The target is a 4'-phosphopantetheinyl transferase domain-containing protein, from an enzyme family that activates carrier proteins.

Target sequence: MLGNDIVDLGLAKTQSNWRRRNYLDKIFTAEEKLLITSSQKPDEMVWLLWSMKEAAYKIYNRKTGIRSFAPTSLRCIIHPDTNQTFGEVHIEGHTYFTKSDIYTHYLHTIATAEAVHLNCTHIAIYKAPDHLFDYKSTKPGCVSHHGQFLALVYELQS

The starting point is a 66-residue minibinder: RPTEEEVLEIGEREAREISERTGSELLEFDPKIFFDDDDIDAVFFSLLFLTEEGNLRSYRVWIDFD

Modelled complex:
Amino acid sequence: MLGNDIVDLGLAKTQSNWRRRNYLDKIFTAEEKLLITSSQKPDEMVWLLWSMKEAAYKIYNRKTGIRSFAPTSLRCIIHPDTNQTFGEVHIEGHTYFTKSDIYTHYLHTIATAEAVHLNCTHIAIYKAPDHLFDYKSTKPGCVSHHGQFLALVYELQS
Amino acid sequence: RPTEEEVLEIGEREAREISERTGSELLEFDPKIFFDDDDIDAVFFSLLFLTEEGNLRSYRVWIDFD
């Protein structure tokens, strides 16, 4: 099982309604807020942590059928010395492993239940995709969209 | 604090306003409802539209009910 989340960083910068309303307390733990405030790029850290929670939650929800979403109960850990690429999300005794790619215009995070599976994926990201593109028929393991970006993640069969 | 029905109505109104403003057509509506105990505390809507140019465009709307 795969989870993902893509963030259009350009659009996120212009949508200040939830950021300026100090939604950090509703979404992030005290430890995560410390990561955000101590970062040289706090906006980027917010979206990194958010995308980790979203990606992991997709797996958790699919496996457990639990419908409540309580972001402060999803605890993110960013692995040291990985340039913010790898991390974990802990949800109700479950652990999910994440891999994130951060670019100028978008950020994309994938999550898996087993760390070894992070390298067994194919990621396809499209900018302003055509509606006639039937991405659902390609049967991706997970799908995320934000702003002008569409991200598809497939399990590799080797 | 709103009911789930009221939250969905808010999301539908937001989608109609975006559709009317941009001339786009709503394709997908995906609410993510946040709870504080048994009360709805916030909602995060993911909305997928078809633009007049025929492209897909996604919006995310955050609403705090405090």

The binder's three strands meet a site that includes the target's helical residues Y23, K26, I27, W50 and E54, loops at R67–F69 and A128–H131, and a strand and loop at S144–Q148. All structures and outcomes here are computed, and none has been checked experimentally. Each variant is compared with the template, meaning the best design so far, and mutations always refer to the binder.

## Variant 1: F44I

With F44I, association with the target is predicted to deteriorate. F44, on strand 2, packs against the target's W50, while the variant has no reliable pose. A shorter, branched side chain probably cannot replace that aromatic contact.

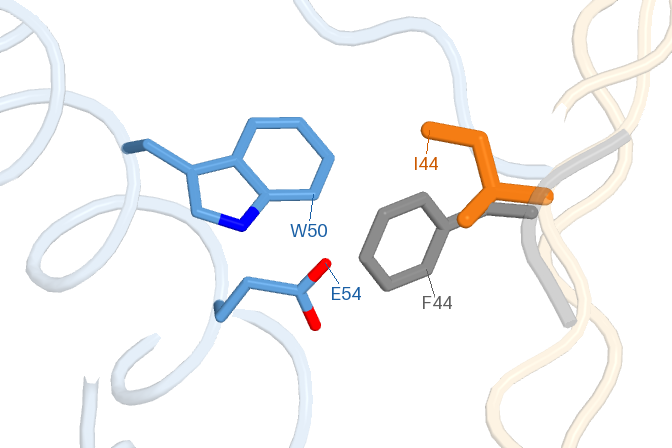
F44I beside the target's W50 and E54, with the old side chain gray, the new one orange and target residues blue. Throughout, dashed lines are the polar contacts of just the one model drawn; the description keeps to bonds found in a majority of the models.

## Variant 2: R57K

The complex bearing R57K is likely looser than the template's. R57, on strand 3, rests against the target's G147. Lysine keeps the charge, yet the model cannot place the variant confidently, so positive charge alone seems insufficient.

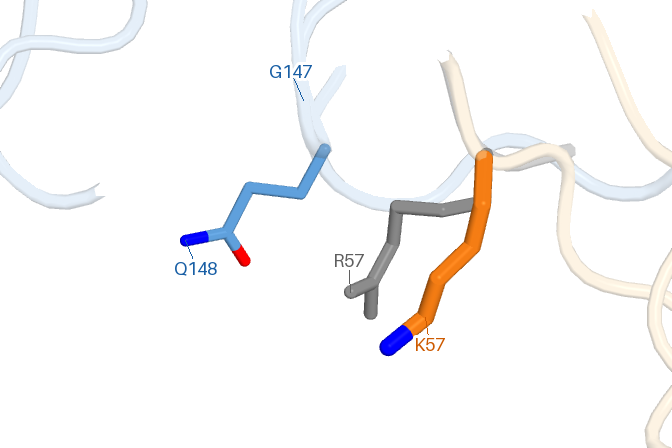
R57K near the target's G147 and Q148, overlaid on the template's pose.

## Variant 3: N55M

What N55M does to predicted binding is reduce it. N55, on strand 3, only grazes the target's A128–H131 loop, and with methionine the docking becomes uncertain. Such light contacts do not explain the loss.

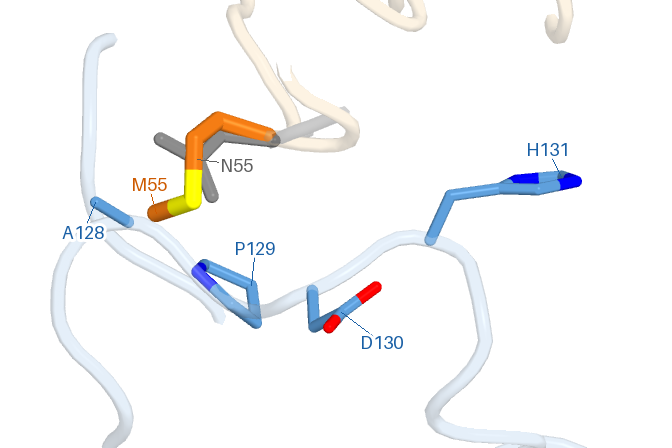
N55M by the target's A128–H131, overlaid on the template's pose.

## Variant 4: R57D

With R57D, modelled association worsens, and no dependable pose emerges. Aspartate reverses the charge and shortens the side chain lying on the target's G147. Since lysine also fares worse, arginine's broad, flat end may matter more than its charge.

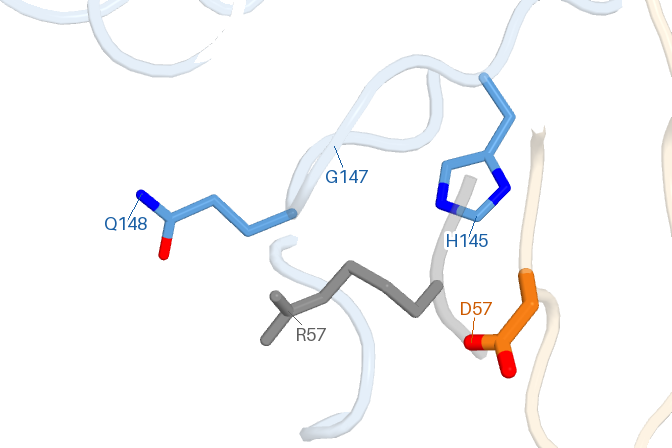
R57D with the target's H145, G147 and Q148.

## Variant 5: D66N

D66N likely loosens the complex. The binder's terminal D66 forms a salt bridge with the target's K26, and the variant's placement is unreliable. Asparagine is similar in size but neutral, which points to the charge as the useful feature.

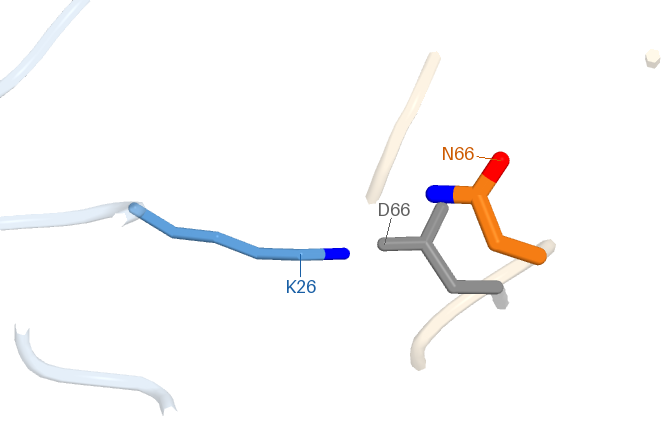
D66N and the target's K26.

## Variant 6: E28Q

The expected effect of E28Q is weaker binding. E28, on strand 1, hydrogen-bonds to the target's Y135 and pairs with its K136. Glutamine could still hydrogen-bond but cannot form a salt bridge, which may be why no convincing pose is found.

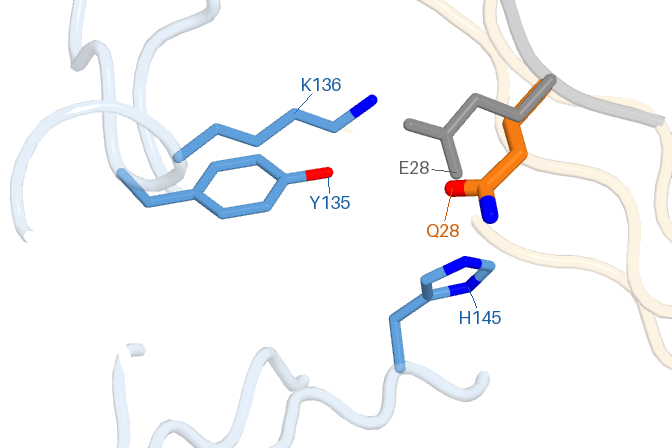
E28Q near the target's Y135, K136 and H145, overlaid on the template's pose.

## Variant 7: S58H

With S58H, computed association deteriorates. S58, on strand 3, fits against the target's H145–G147, hydrogen-bonding to H145's side chain and backbone and pairing backbone to backbone with G147. The variant does not dock convincingly, plausibly because histidine crowds this close fit.

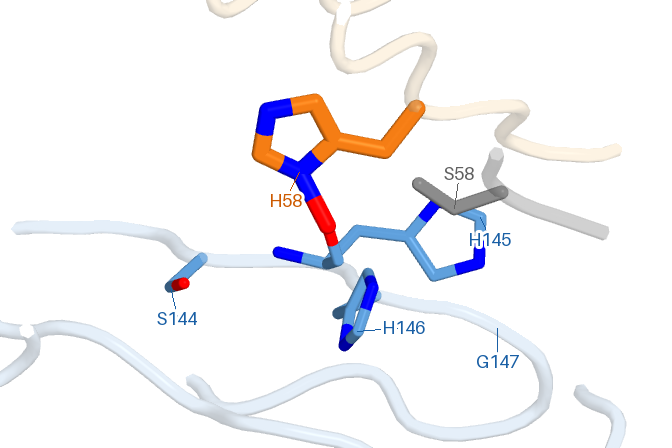
S58H against the target's S144–G147.

## Variant 8: E25R

The complex bearing E25R is likely tighter than the template's. Neither residue at this strand 1 position touches the target consistently, so contacts offer no explanation, though the change in net charge could contribute. E25R joins the template.

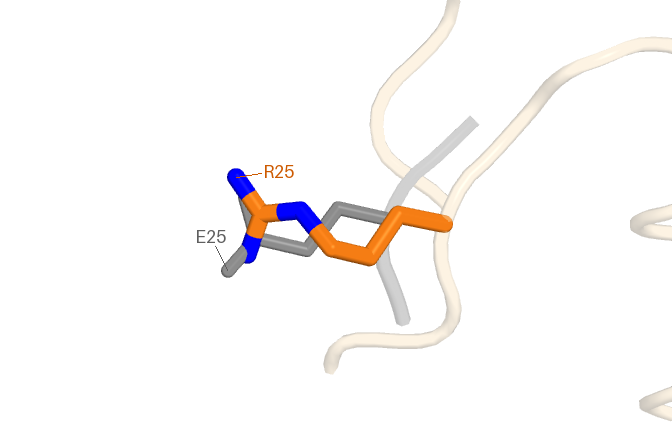
E25R, with no target residue close enough to draw.

## Variant 9: W62Y

What W62Y does to predicted binding is improve it. On strand 3, tryptophan packs against the target's Y23, K26 and I27, while tyrosine keeps Y23 and I27. The binder's S58 also gains packing on the target's H146 but loses hydrogen bonds to the H146 and G147 backbone. Perhaps a smaller side chain fits more easily here. W62Y is carried forward.

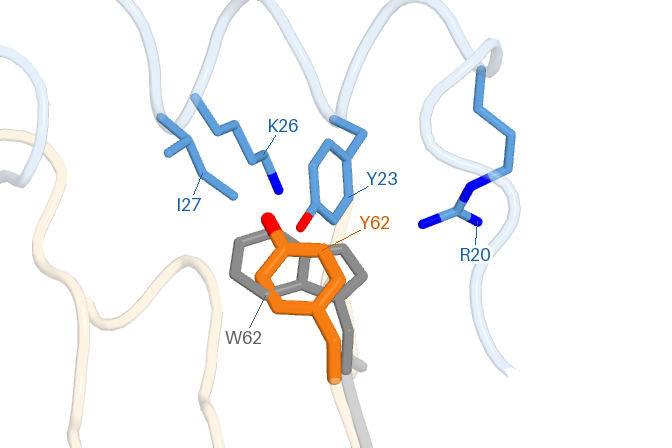
W62Y among the target's Y23, K26 and I27.

## Variant 10: K32R

With K32R, modelled association improves. Both residues, on strand 1, form a salt bridge with the target's E54 and pack on its Y57. The partners are unchanged, but arginine's flat guanidinium group may suit a carboxylate and an aromatic ring better. K32R stays in.

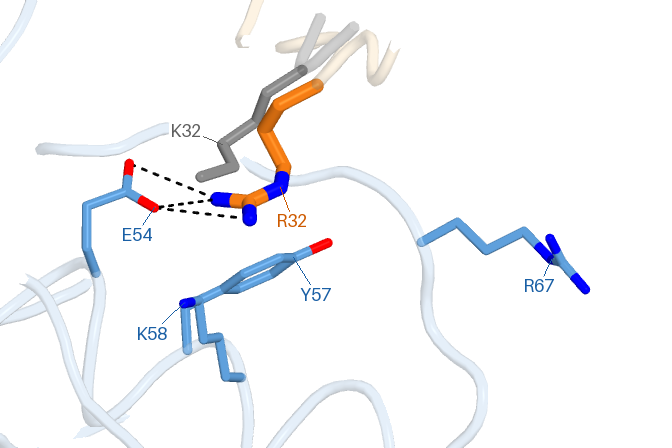
K32R with the target's E54 and Y57.

## Variant 11: L50V

L50V likely tightens the complex. Leucine and valine both pack on the target's H131 from strand 2. Valine's preference for strands could help, although the contacts show no reason for the gain. The template takes on L50V.

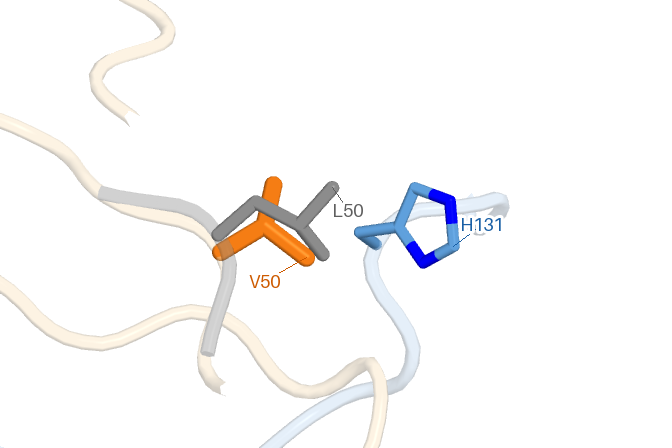
L50V beside the target's H131.

## Variant 12: F35Y

F35Y does essentially nothing to predicted binding. F35, on strand 1, packs on the target's R67, whereas tyrosine just brushes R67 and S68. The added hydroxyl apparently finds no useful partner, and the template keeps phenylalanine.

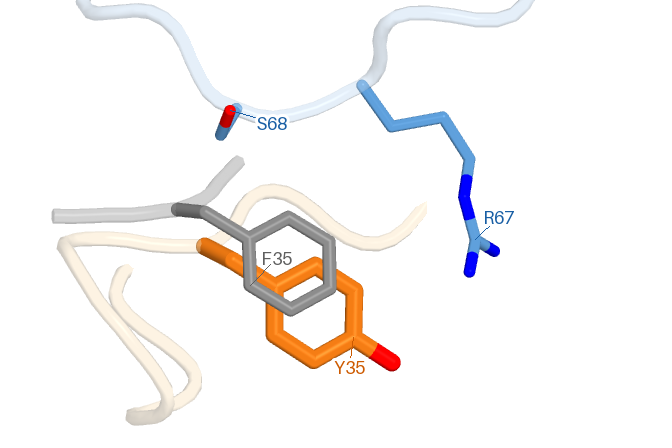
F35Y near the target's R67 and S68.

## Variant 13: R57F

With R57F, computed association seems to hold. Phenylalanine keeps the contact with the target's G147 and adds its L11 and Q148, while the binder's F34 loses the target's P71. Given the lysine and aspartate results, albeit on an earlier template, this position may prefer a broad, flat group and need no charge. The template is unchanged.

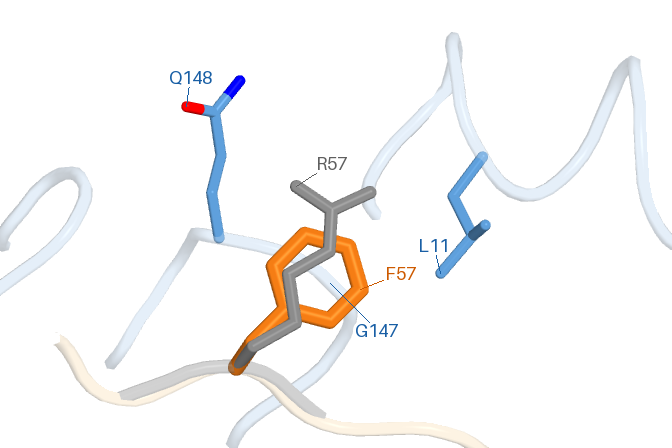
R57F with the target's L11, G147 and Q148.

## Variant 14: L56Q

The complex bearing L56Q is likely far looser than the template's. L56, on strand 3, packs on the target's P129, H131 and Y135. Glutamine retains P129, including the backbone hydrogen bond, and H131, and adds a hydrogen bond to the D130 backbone, but loses Y135.

Elsewhere, the binder's S58 loses a hydrogen bond to the target's H145, D64 stops packing on the target's K26, and F34 trades the target's P71 for its Y57. A polar amide among these rings probably unsettles the wider interface. Leucine stays.

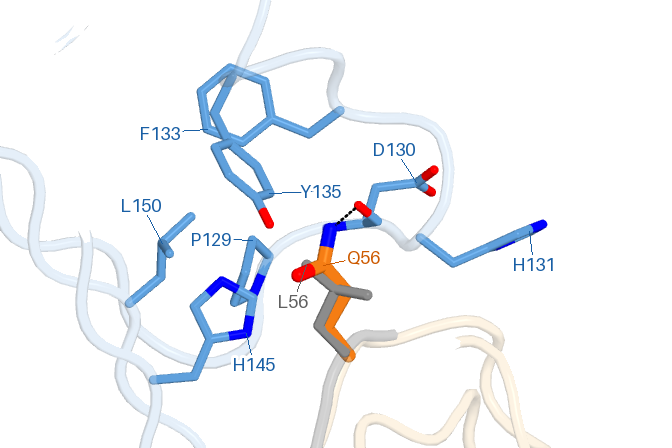
L56Q among the target's P129, D130, H131 and Y135.

## Variant 15: Y62M

Y62M makes essentially no difference to expected binding. In the current template, Y62 only skims the target's K26 and P71, while methionine packs on its Y23 and I27. An aromatic ring seems optional here, but methionine brings no advantage and is not adopted.

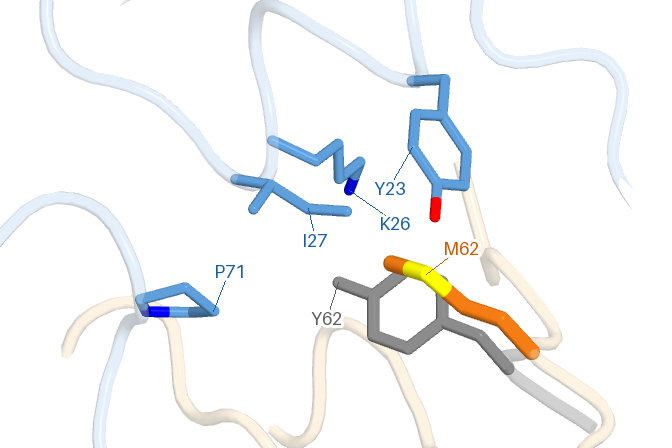
Y62M near the target's Y23, K26, I27 and P71.

## Variant 16: E12Y+F34M+R57F

With E12Y+F34M+R57F, predicted association improves. Position 12, in the binder's helix, has no steady target contact before or after. On strand 1, M34 packs on the target's F69 and P71, as F34 does. F57 again adds the target's L11 and Q148 to G147, while the binder's Y59 loses L11.

R57F alone is neutral and the other two are not tested separately, so no single mutation can take the credit. All three enter the template.

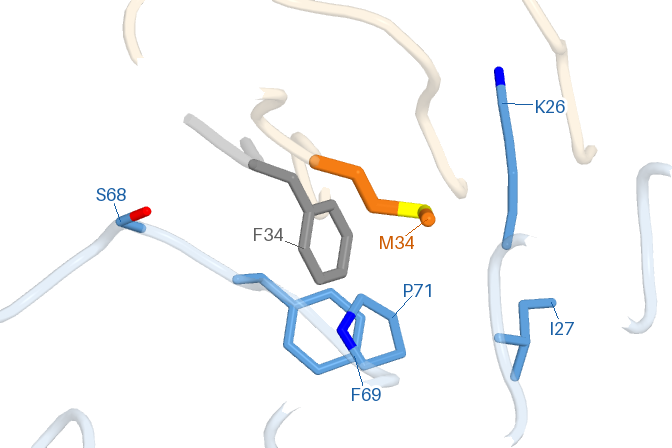
F34M, one of the three mutations, with the target's S68, F69 and P71.

## Variant 17: Y59I

The complex bearing Y59I is likely no different from the template's. Y59, on strand 3, packs against the target's Q15, which isoleucine hardly reaches. That contact appears to contribute little, and tyrosine is retained.

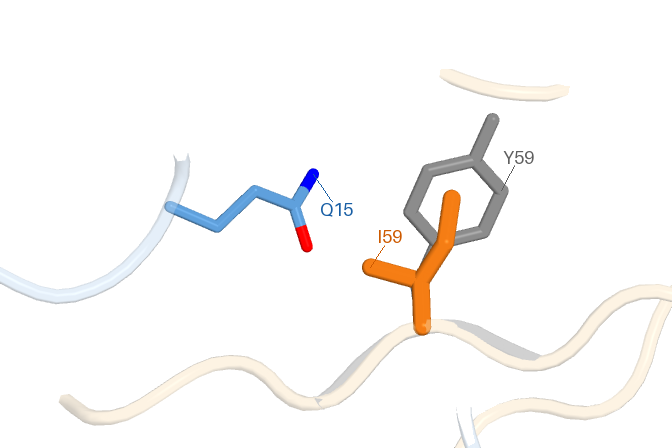
Y59I beside the target's Q15.

## The best design and what the target wants

The best design is variant 16, carrying E12Y+E25R+K32R+F34M+L50V+R57F+W62Y. Its interface is confidently modelled, and it is predicted to bind far better than the start.

Final sequence: RPTEEEVLEIGYREAREISERTGSRLLEFDPRIMFDDDDIDAVFFSLLFVTEEGNLFSYRVYIDFD

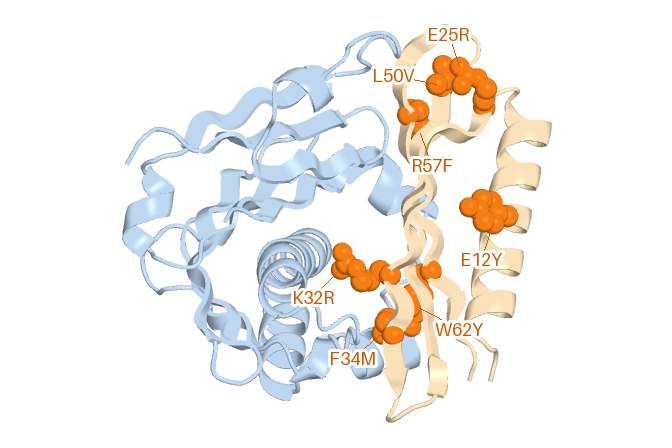
The final complex, with the target pale blue, the binder pale orange and side chains that differ from the start as orange spheres.

The predictions favor a binder whose strand 3 runs closely along the target, with G54, L56 and S58 making backbone hydrogen bonds to the target's H131, P129 and G147. Along that strand, they favor nonpolar leucine at 56, a broad, flat side chain at 57 and small, hydrogen-bonding serine at 58. Asparagine at 55 is worth keeping despite its light contacts.

For packing, the models prefer the binder's aromatic F44 against the target's W50, valine at 50 against its H131, and tyrosine or methionine at 62 near its Y23. Binder positions 35 and 59 tolerate the substitutions tried.

For charge, they favor acids at binder positions 28 and 66, facing the target's K136 and K26, and arginine at 32, facing its E54. Arginine at 25 also helps, without a steady contact. The binder's D41 and D64 pair with the target's K26 too, and R60 with its D5, though these are never varied.

The changes to avoid, by these predictions, are neutralizing E28 or D66, replacing F44's ring with isoleucine, adding bulk at 58, placing methionine at 55 or lysine or aspartate at 57, and especially putting polar glutamine at 56.